# Side-chain swaps in a minibinder against an HxlR-type protein

The target was a bacterial HTH hxlR-type domain-containing protein.

Target sequence: MKKIYNIGVEATMDVIGGKWKPIILCNLRHNPSRPGELRRQIPGISQKMLTQQLRELEIDNIIVRKVYNQVPPKVEYSLSPYGETLNGLLDILCSWGEGHVQTLKSMGEEVQVLE

Starting binder sequence: PKHLTDEELDELWDKYFGEEGEGKPTKEELKAAAETAGIDPENLSEKELIDAIYDQVEERKYRQ

Predicted complex (target, then binder):
Amino acid sequence: MKKIYNIGVEATMDVIGGKWKPIILCNLRHNPSRPGELRRQIPGISQKMLTQQLRELEIDNIIVRKVYNQVPPKVEYSLSPYGETLNGLLDILCSWGEGHVQTLKSMGEEVQVLE
Amino acid sequence: PKHLTDEELDELWDKYFGEEGEGKPTKEELKAAAETAGIDPENLSEKELIDAIYDQVEERKYRQ
Repeated sequence: MKKIYNIGVEATMDVIGGKWKPIILCNLRHNPSRPGELRRQIPGISQKMLTQQLRELEIDNIIVRKVYNQVPPKVEYSLSPYGETLNGLLDILCSWGEGHVQTLKSMGEEVQVLE
Repeated sequence: PKHLTDEELDELWDKYFGEEGEGKPTKEELKAAAETAGIDPENLSEKELIDAIYDQVEERKYRQ
């Protein structure tokens, strides 16, 4: 069936939209990660939400799931080659977010971005 | 079927990594959780046990 977008950003949001997907992708940019490692790196995400988000990103071919055949099995997620094309966009999102936090600080908010 | 639900995983997570409240899980509790998840806890560190529990449950859910 034909899918029609009104503007290109709608297609972008279909792939990386929501609170968690850009955050997951930013963590995967650094290193391949096990599910538990991602959960530790993303405070506040539930197991249900993490599993759902990862599955959607895999279906869209943004991340790759690798199972190491050992006992117990080891699972790692990483960016696919296609997912790596998002790195420039993710950089811009992070930079804008950092600037936004500085604006909030100038307005008296108690906020910070951790390193 | 004997699969941990997402809620059960969240409970295990909070029990073993939670920093709110009075206590932290013992190594014995982690080993019991590993056995519940079907993981042999012998010769695994605390971190290895937690990662293995998570991987095993995620793998089981993924394959359903």

All structures and binding outcomes here were computed, not measured.

## Step 1: Asp51Arg and Tyr62Trp

Making the swaps Asp51Arg and Tyr62Trp in the binder's third helix lowered predicted affinity. Asp51 had formed a salt bridge with target Arg40, and Tyr62 had hydrogen-bonded to target Glu58. The variant could not be placed reliably, but a positive charge beside target Arg34 and Arg40 was a plausible problem. The starting design remained the parent sequence, the best so far and the base for further swaps.

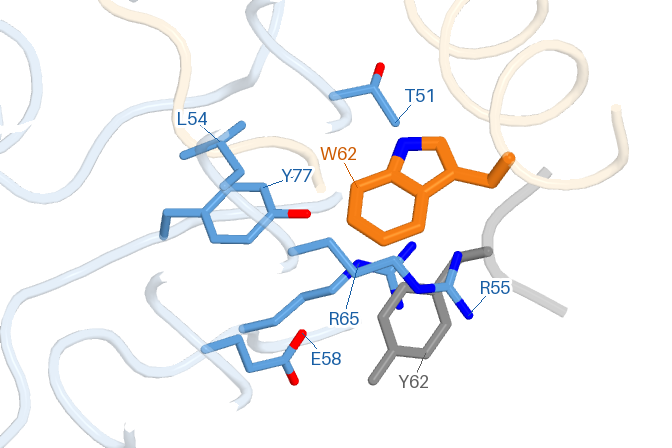
Tyr62Trp overlaid on the parent pose near target Glu58 and Arg65, with the old side chain gray, the new one orange and target residues blue. The close-ups each come from a single predicted structure, whose polar contacts are dashed; some don't hold up in repeat predictions, and the text doesn't count them.

## Step 2: Asp10Tyr and Asp51Met

With Asp10Tyr and Asp51Met, predicted affinity was much lower. Asp10, in the binder's first helix, had paired with target Arg39, just as Asp51 had with target Arg40. No dependable complex emerged, perhaps because neutral side chains left these arginines without their charged partners.

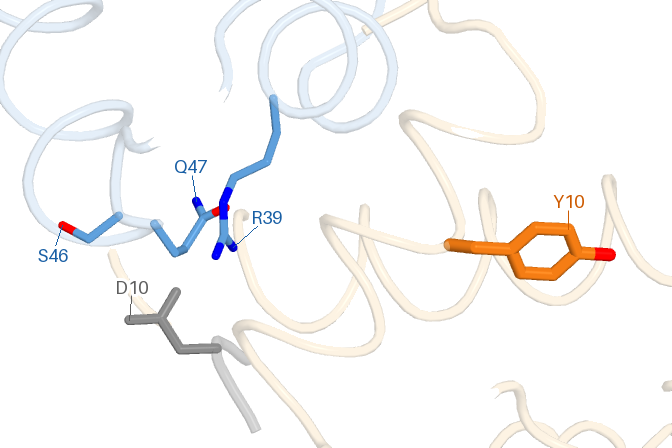
Asp10Tyr overlaid on the parent pose, beside target Arg39, Ser46 and Gln47.

## Step 3: Asp10Phe and Tyr62Lys

Asp10Phe with Tyr62Lys also gave much lower predicted affinity. Phenylalanine could not reproduce the aspartate's salt bridge to target Arg39 or its hydrogen bond to the target Gln47 backbone, and lysine replaced a ring that had rested against target Glu58 and Arg65. The binder's position became uncertain, and either swap could have been responsible.

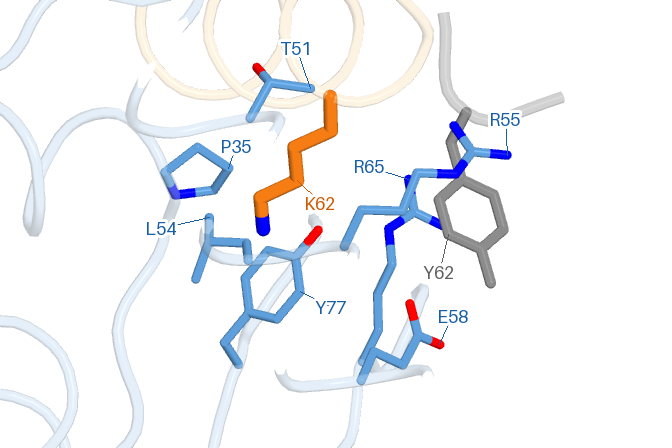
Tyr62Lys superimposed on the parent pose, near target Arg55, Glu58 and Arg65.

## Step 4: Trp13Leu and Glu58Asp

The binder swaps Trp13Leu and Glu58Asp made predicted affinity much higher. In helix 1, Trp13 had lain against target Gly36, Arg39 and Arg40, whereas the smaller leucine touched target Gln47. In helix 3, Asp58 preserved the glutamate's contacts with the target: packing against Pro35 and Tyr77, a salt bridge to Arg65 and a hydrogen bond to Tyr77.

Nearby, binder Asp14 took over the salt bridge to target Arg39 from Asp10, while also meeting target Ser46 and hydrogen-bonding to the Gln47 backbone. Binder Leu9 lost contact with target Gln47. Removing the bulky tryptophan may have let helix 1 settle differently, though neither swap was tested alone. Both were carried into the new parent sequence.

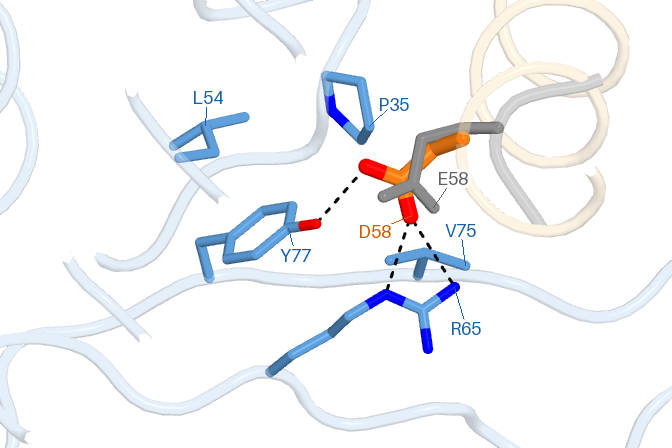
Binder Glu58Asp with target Pro35, Arg65 and Tyr77.

## Step 5: Leu13Ile and Asp58Pro

Combining Leu13Ile and Asp58Pro sent predicted affinity far lower. Isoleucine still reached target Gln47, but proline only grazed target Tyr77, giving up the hydrogen bond there and the salt bridge to target Arg65. Proline also lacks the backbone NH that a helix relies on, making it the likelier cause.

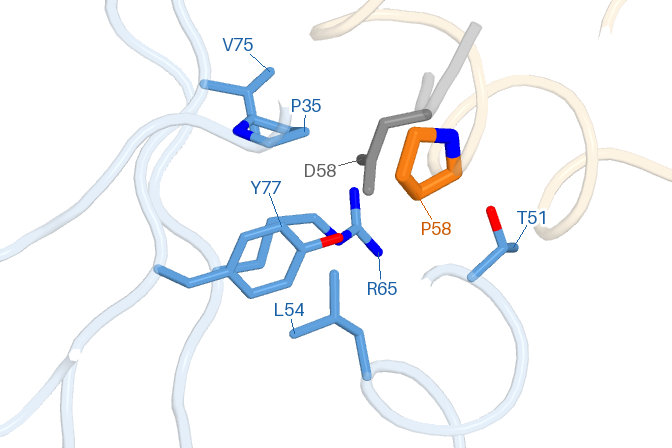
Asp58Pro among target Pro35, Arg65 and Tyr77.

## Step 6: Asp40Pro and Tyr62Lys

After Asp40Pro and Tyr62Lys, predicted affinity was lower. Binder position 40, in a loop, made no lasting target contact in either form. Tyr62 had leaned on target Arg55, Glu58 and Arg65 and hydrogen-bonded to that glutamate, while lysine retained only the Arg65 contact. Losing the broad ring and its hydroxyl could explain the decline, although proline might also have altered the loop.

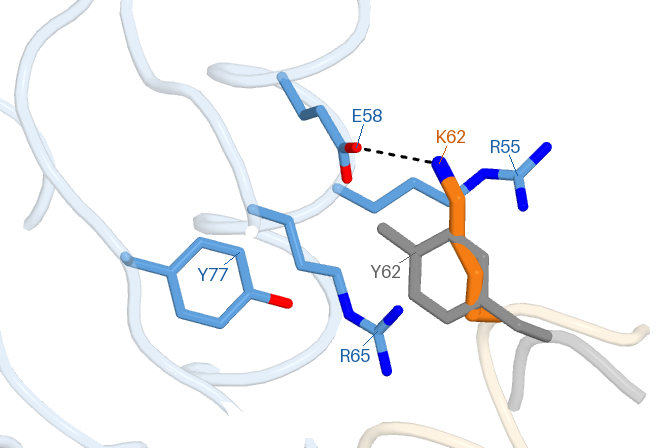
Tyr62Lys beside target Arg55, Glu58, Arg65 and Tyr77.

## Step 7: Glu19Gln and Glu59Asp

Glu19Gln and Glu59Asp left predicted affinity essentially unchanged. Binder loop residue 19 went from no consistent contact to brushing target Gly44. In helix 3, Asp59 kept the salt bridge to target Arg65, suggesting that either acid could serve there. The swaps were not kept.

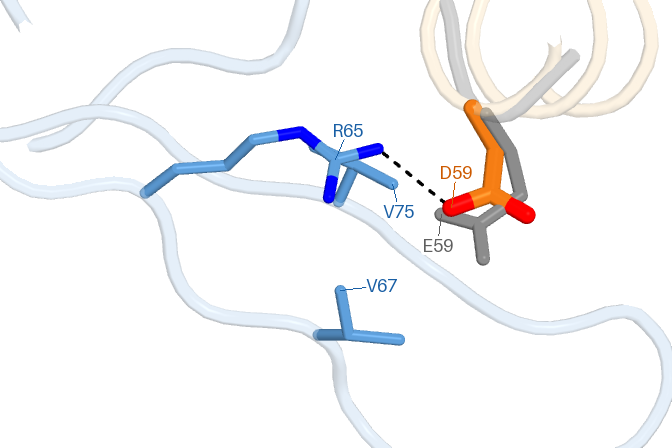
Glu59Asp near target Arg65, Val67 and Val75.

## Step 8: Tyr54Arg and Tyr62Gln

The helix 3 pair Tyr54Arg and Tyr62Gln lowered predicted affinity sharply. Tyr54 had covered target Pro35, Gly36, Arg39 and Gln47, so an arginine there may have been repelled by Arg39. Glutamine, meanwhile, removed the ring facing target Arg55, Glu58 and Arg65. Without a trustworthy model of the complex, both explanations stayed tentative.

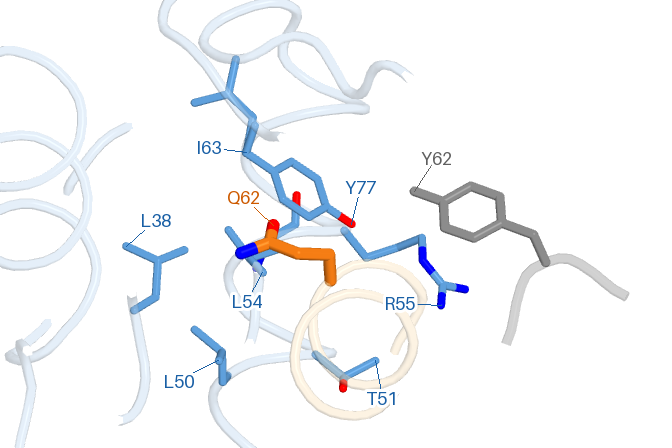
Tyr62Gln overlaid on the parent pose, near target Thr51, Leu54 and Arg55.

## Step 9: Asp58Gln and Tyr62Lys

For Asp58Gln with Tyr62Lys, predicted affinity came out much lower. Binder Gln58 hydrogen-bonded to target Thr51 and Tyr77 but had no charge to pair with target Arg65. Lys62 formed a salt bridge with target Glu58, yet also brought its positive charge close to Arg65. That arginine thus lost an acidic partner and gained a basic neighbor, which probably outweighed the new bonds.

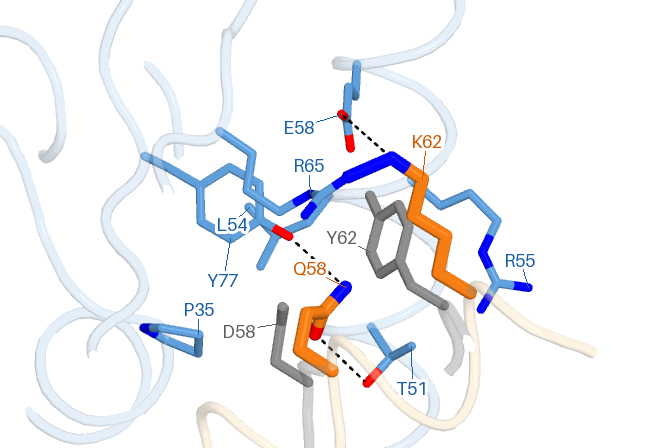
Asp58Gln and Tyr62Lys with target Thr51, Glu58, Arg65 and Tyr77.

## Step 10: Asp10Tyr and Asp51Tyr

Introducing Asp10Tyr and Asp51Tyr produced far lower predicted affinity. In this parent sequence, Asp10 simply touched target Gln47, while Asp51 still paired with target Arg40. The variant had no well-defined binding position, possibly because of the lost charges, the added bulk or both.

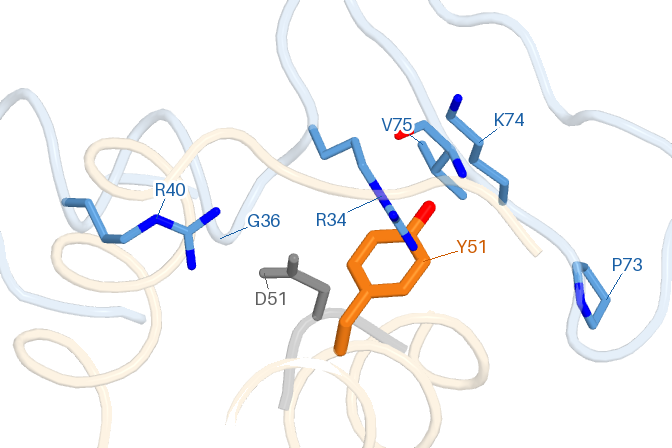
Asp51Tyr superimposed on the parent pose, near target Arg34, Arg40 and Lys74.

## Step 11: Asp10Glu and Tyr54Ala

With Asp10Glu and Tyr54Ala, predicted affinity was higher. Glu10 kept the negative charge and the contact with target Gln47. Ala54 touched only target Pro35, shedding the tyrosine's contacts with Gly36, Arg39 and Gln47. Elsewhere, binder Ile39 met target Pro72, and binder Asp51 settled against target Arg34.

The contacts at the swapped positions did not explain the gain, though a smaller residue 54 may have let the surrounding surfaces fit better. Both swaps joined the parent sequence.

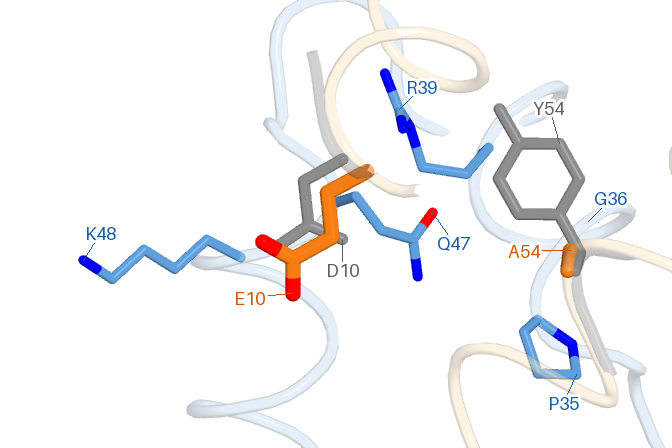
Tyr54Ala and Asp10Glu with target Pro35, Gly36, Arg39 and Gln47.

## Step 12: Ala52Ser and Lys61Ala

Ala52Ser and Lys61Ala, both in helix 3, made little difference to predicted affinity. Serine, like alanine before it, only skimmed target Arg34 and Pro72. Shortening Lys61 reduced its contact with target Thr51 to a light touch. Both positions seemed peripheral, and the parent sequence stayed as it was.

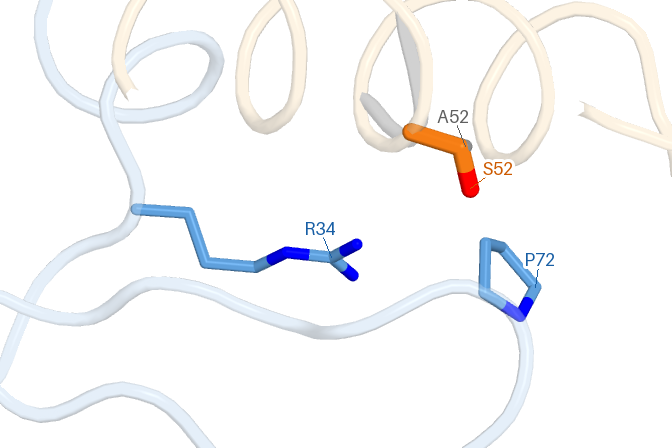
Ala52Ser near target Arg34 and Pro72.

## Step 13: Gln56Glu and Asp58Gln

Pairing Gln56Glu with Asp58Gln in helix 3 led to lower predicted affinity. Gln56 had hydrogen-bonded to the backbone of target Pro73, a contact lost with glutamate, whose charged side chain has no hydrogen to donate. Binder Gln58 gained contacts with target Thr51 and Leu54 but gave up the Arg65 salt bridge and the Tyr77 hydrogen bond. As in step 9, new bonds to Thr51 apparently did not cover the losses.

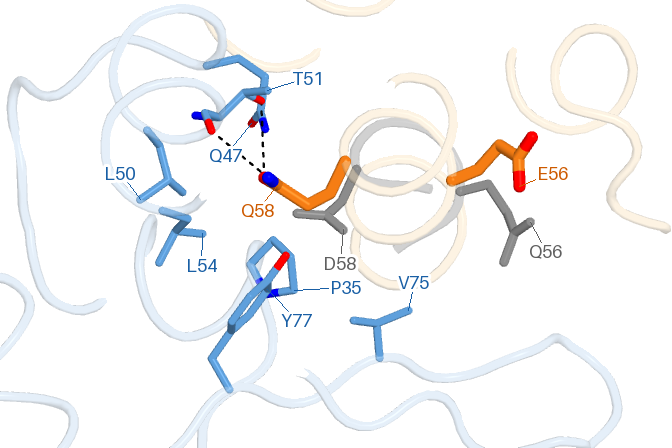
Asp58Gln and Gln56Glu with target Pro35, Thr51, Leu54 and Tyr77.

## Step 14: Asp14Glu and Phe17Ala

The helix 1 swaps Asp14Glu and Phe17Ala left predicted affinity much lower. Glu14 maintained the aspartate's contacts with target Arg39, Ser46 and Gln47. Phe17, however, had spread across target Gly36, Arg39 and Arg40, and alanine scarcely reached Arg39. Aromatic rings sit well against exposed glycines and long arginine side chains, so this lost packing was the leading suspect. Binder Glu10 also lost contact with target Gln47, and binder Asp51 left target Arg34 and came near the like-charged Glu37.

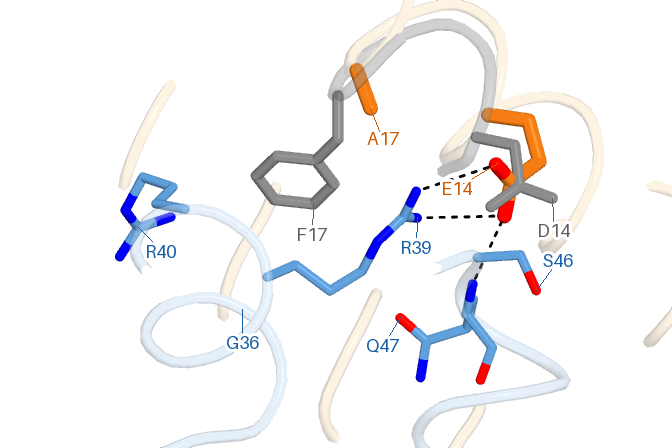
Asp14Glu and Phe17Ala with target Gly36, Arg39, Arg40 and Gln47.

## Step 15: Glu10Thr and Asp51Lys

Glu10Thr plus Asp51Lys drove predicted affinity far lower. Threonine removed the acid beside target Gln47, and lysine reversed the charge that had paired with target Arg40. No reliable arrangement was found, but the result fit a pattern: every replacement of Asp51, whether basic or neutral, had accompanied a decline.

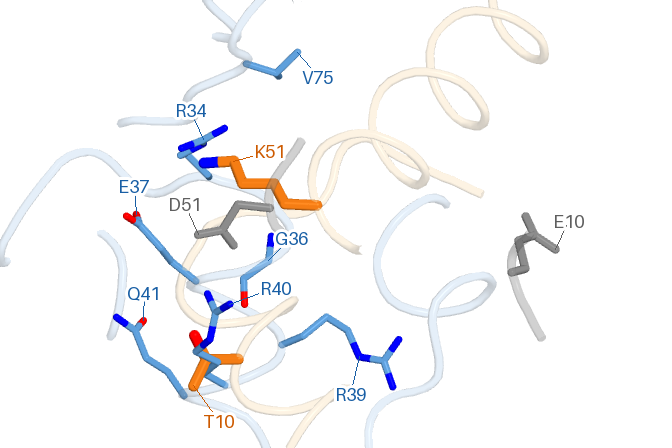
Asp51Lys and Glu10Thr overlaid on the parent pose, with target Arg34, Glu37, Arg39 and Arg40.

## Step 16: Glu10Asn and Asp14Arg

When Glu10Asn was combined with Asp14Arg, predicted affinity was much lower. Asp14 had tied helix 1 to target Arg39 and the Gln47 backbone. Arginine would be expected to repel Arg39, and asparagine removed another negative charge nearby, although the modelled complex was too uncertain to show the new contacts.

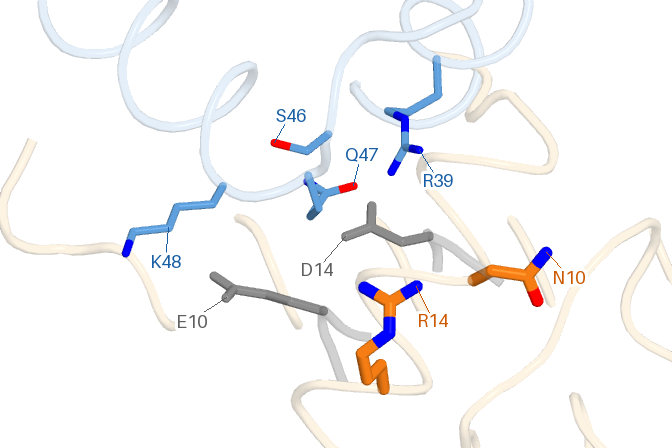
Asp14Arg and Glu10Asn superimposed on the parent pose, with target Arg39, Ser46, Gln47 and Lys48.

## Step 17: Asp58Lys and Glu59Gln

Asp58Lys and Glu59Gln lowered predicted affinity by a wide margin. The original acids had each paired with target Arg65, and the swaps made one positive and the other neutral. The binder no longer had a clear placement, consistent with a need for negative charge at this patch.

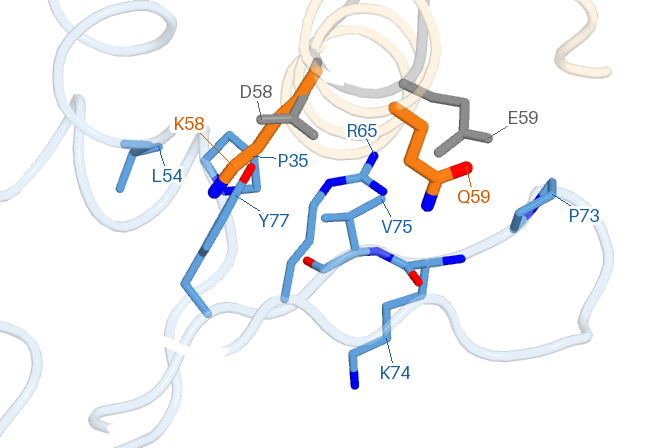
Asp58Lys and Glu59Gln overlaid on the parent pose, with target Pro35, Arg65 and Tyr77.

## The final design

The best design was the parent sequence from step 11, carrying Asp10Glu, Trp13Leu, Tyr54Ala and Glu58Asp. Its predicted affinity was much higher than the starting binder's, and its interface was modelled with confidence.

Final binder sequence: PKHLTDEELEELLDKYFGEEGEGKPTKEELKAAAETAGIDPENLSEKELIDAIADQVDERKYRQ

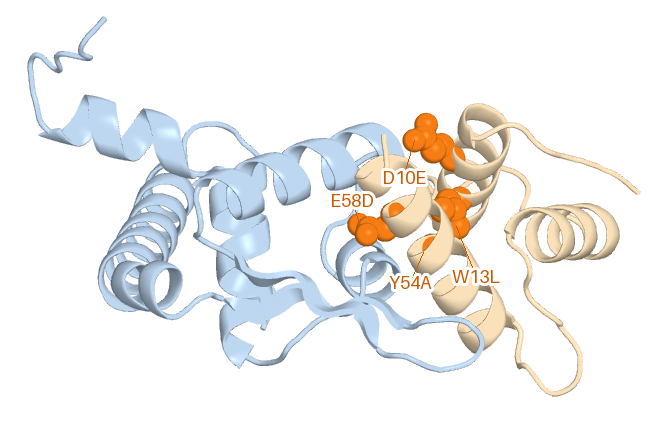
The whole final complex, with the target pale blue, the binder pale orange and the side chains that differ from the start as orange spheres.

## What this target wants from a binder

The predictions favored acidic side chains facing the target's arginines: binder Asp14 at Arg39, Asp51 at Arg40, Asp55 at Arg34, and Asp58 and Glu59 at Arg65. Aspartate also appeared acceptable at 59, and variants without an acid at binder position 10 all fared poorly. Asp55 was never varied, and swaps always came in pairs, so each position's role remained an inference.

Around those charges, the favored binders kept the aromatic Phe17 over target Gly36, Arg39 and Arg40, and Tyr62 against target Glu58 and Arg65. The final binder also used Gln56 as a hydrogen-bond donor to the target Pro73 backbone. Bulk was not favored everywhere, since the gains came with leucine at binder position 13 and alanine at 54.

The predictions argued against neutralizing the interface acids, placing positive charges at binder positions 14, 51, 54, 58 or 62, trimming away the ring at 17, or putting proline into the helix at 58.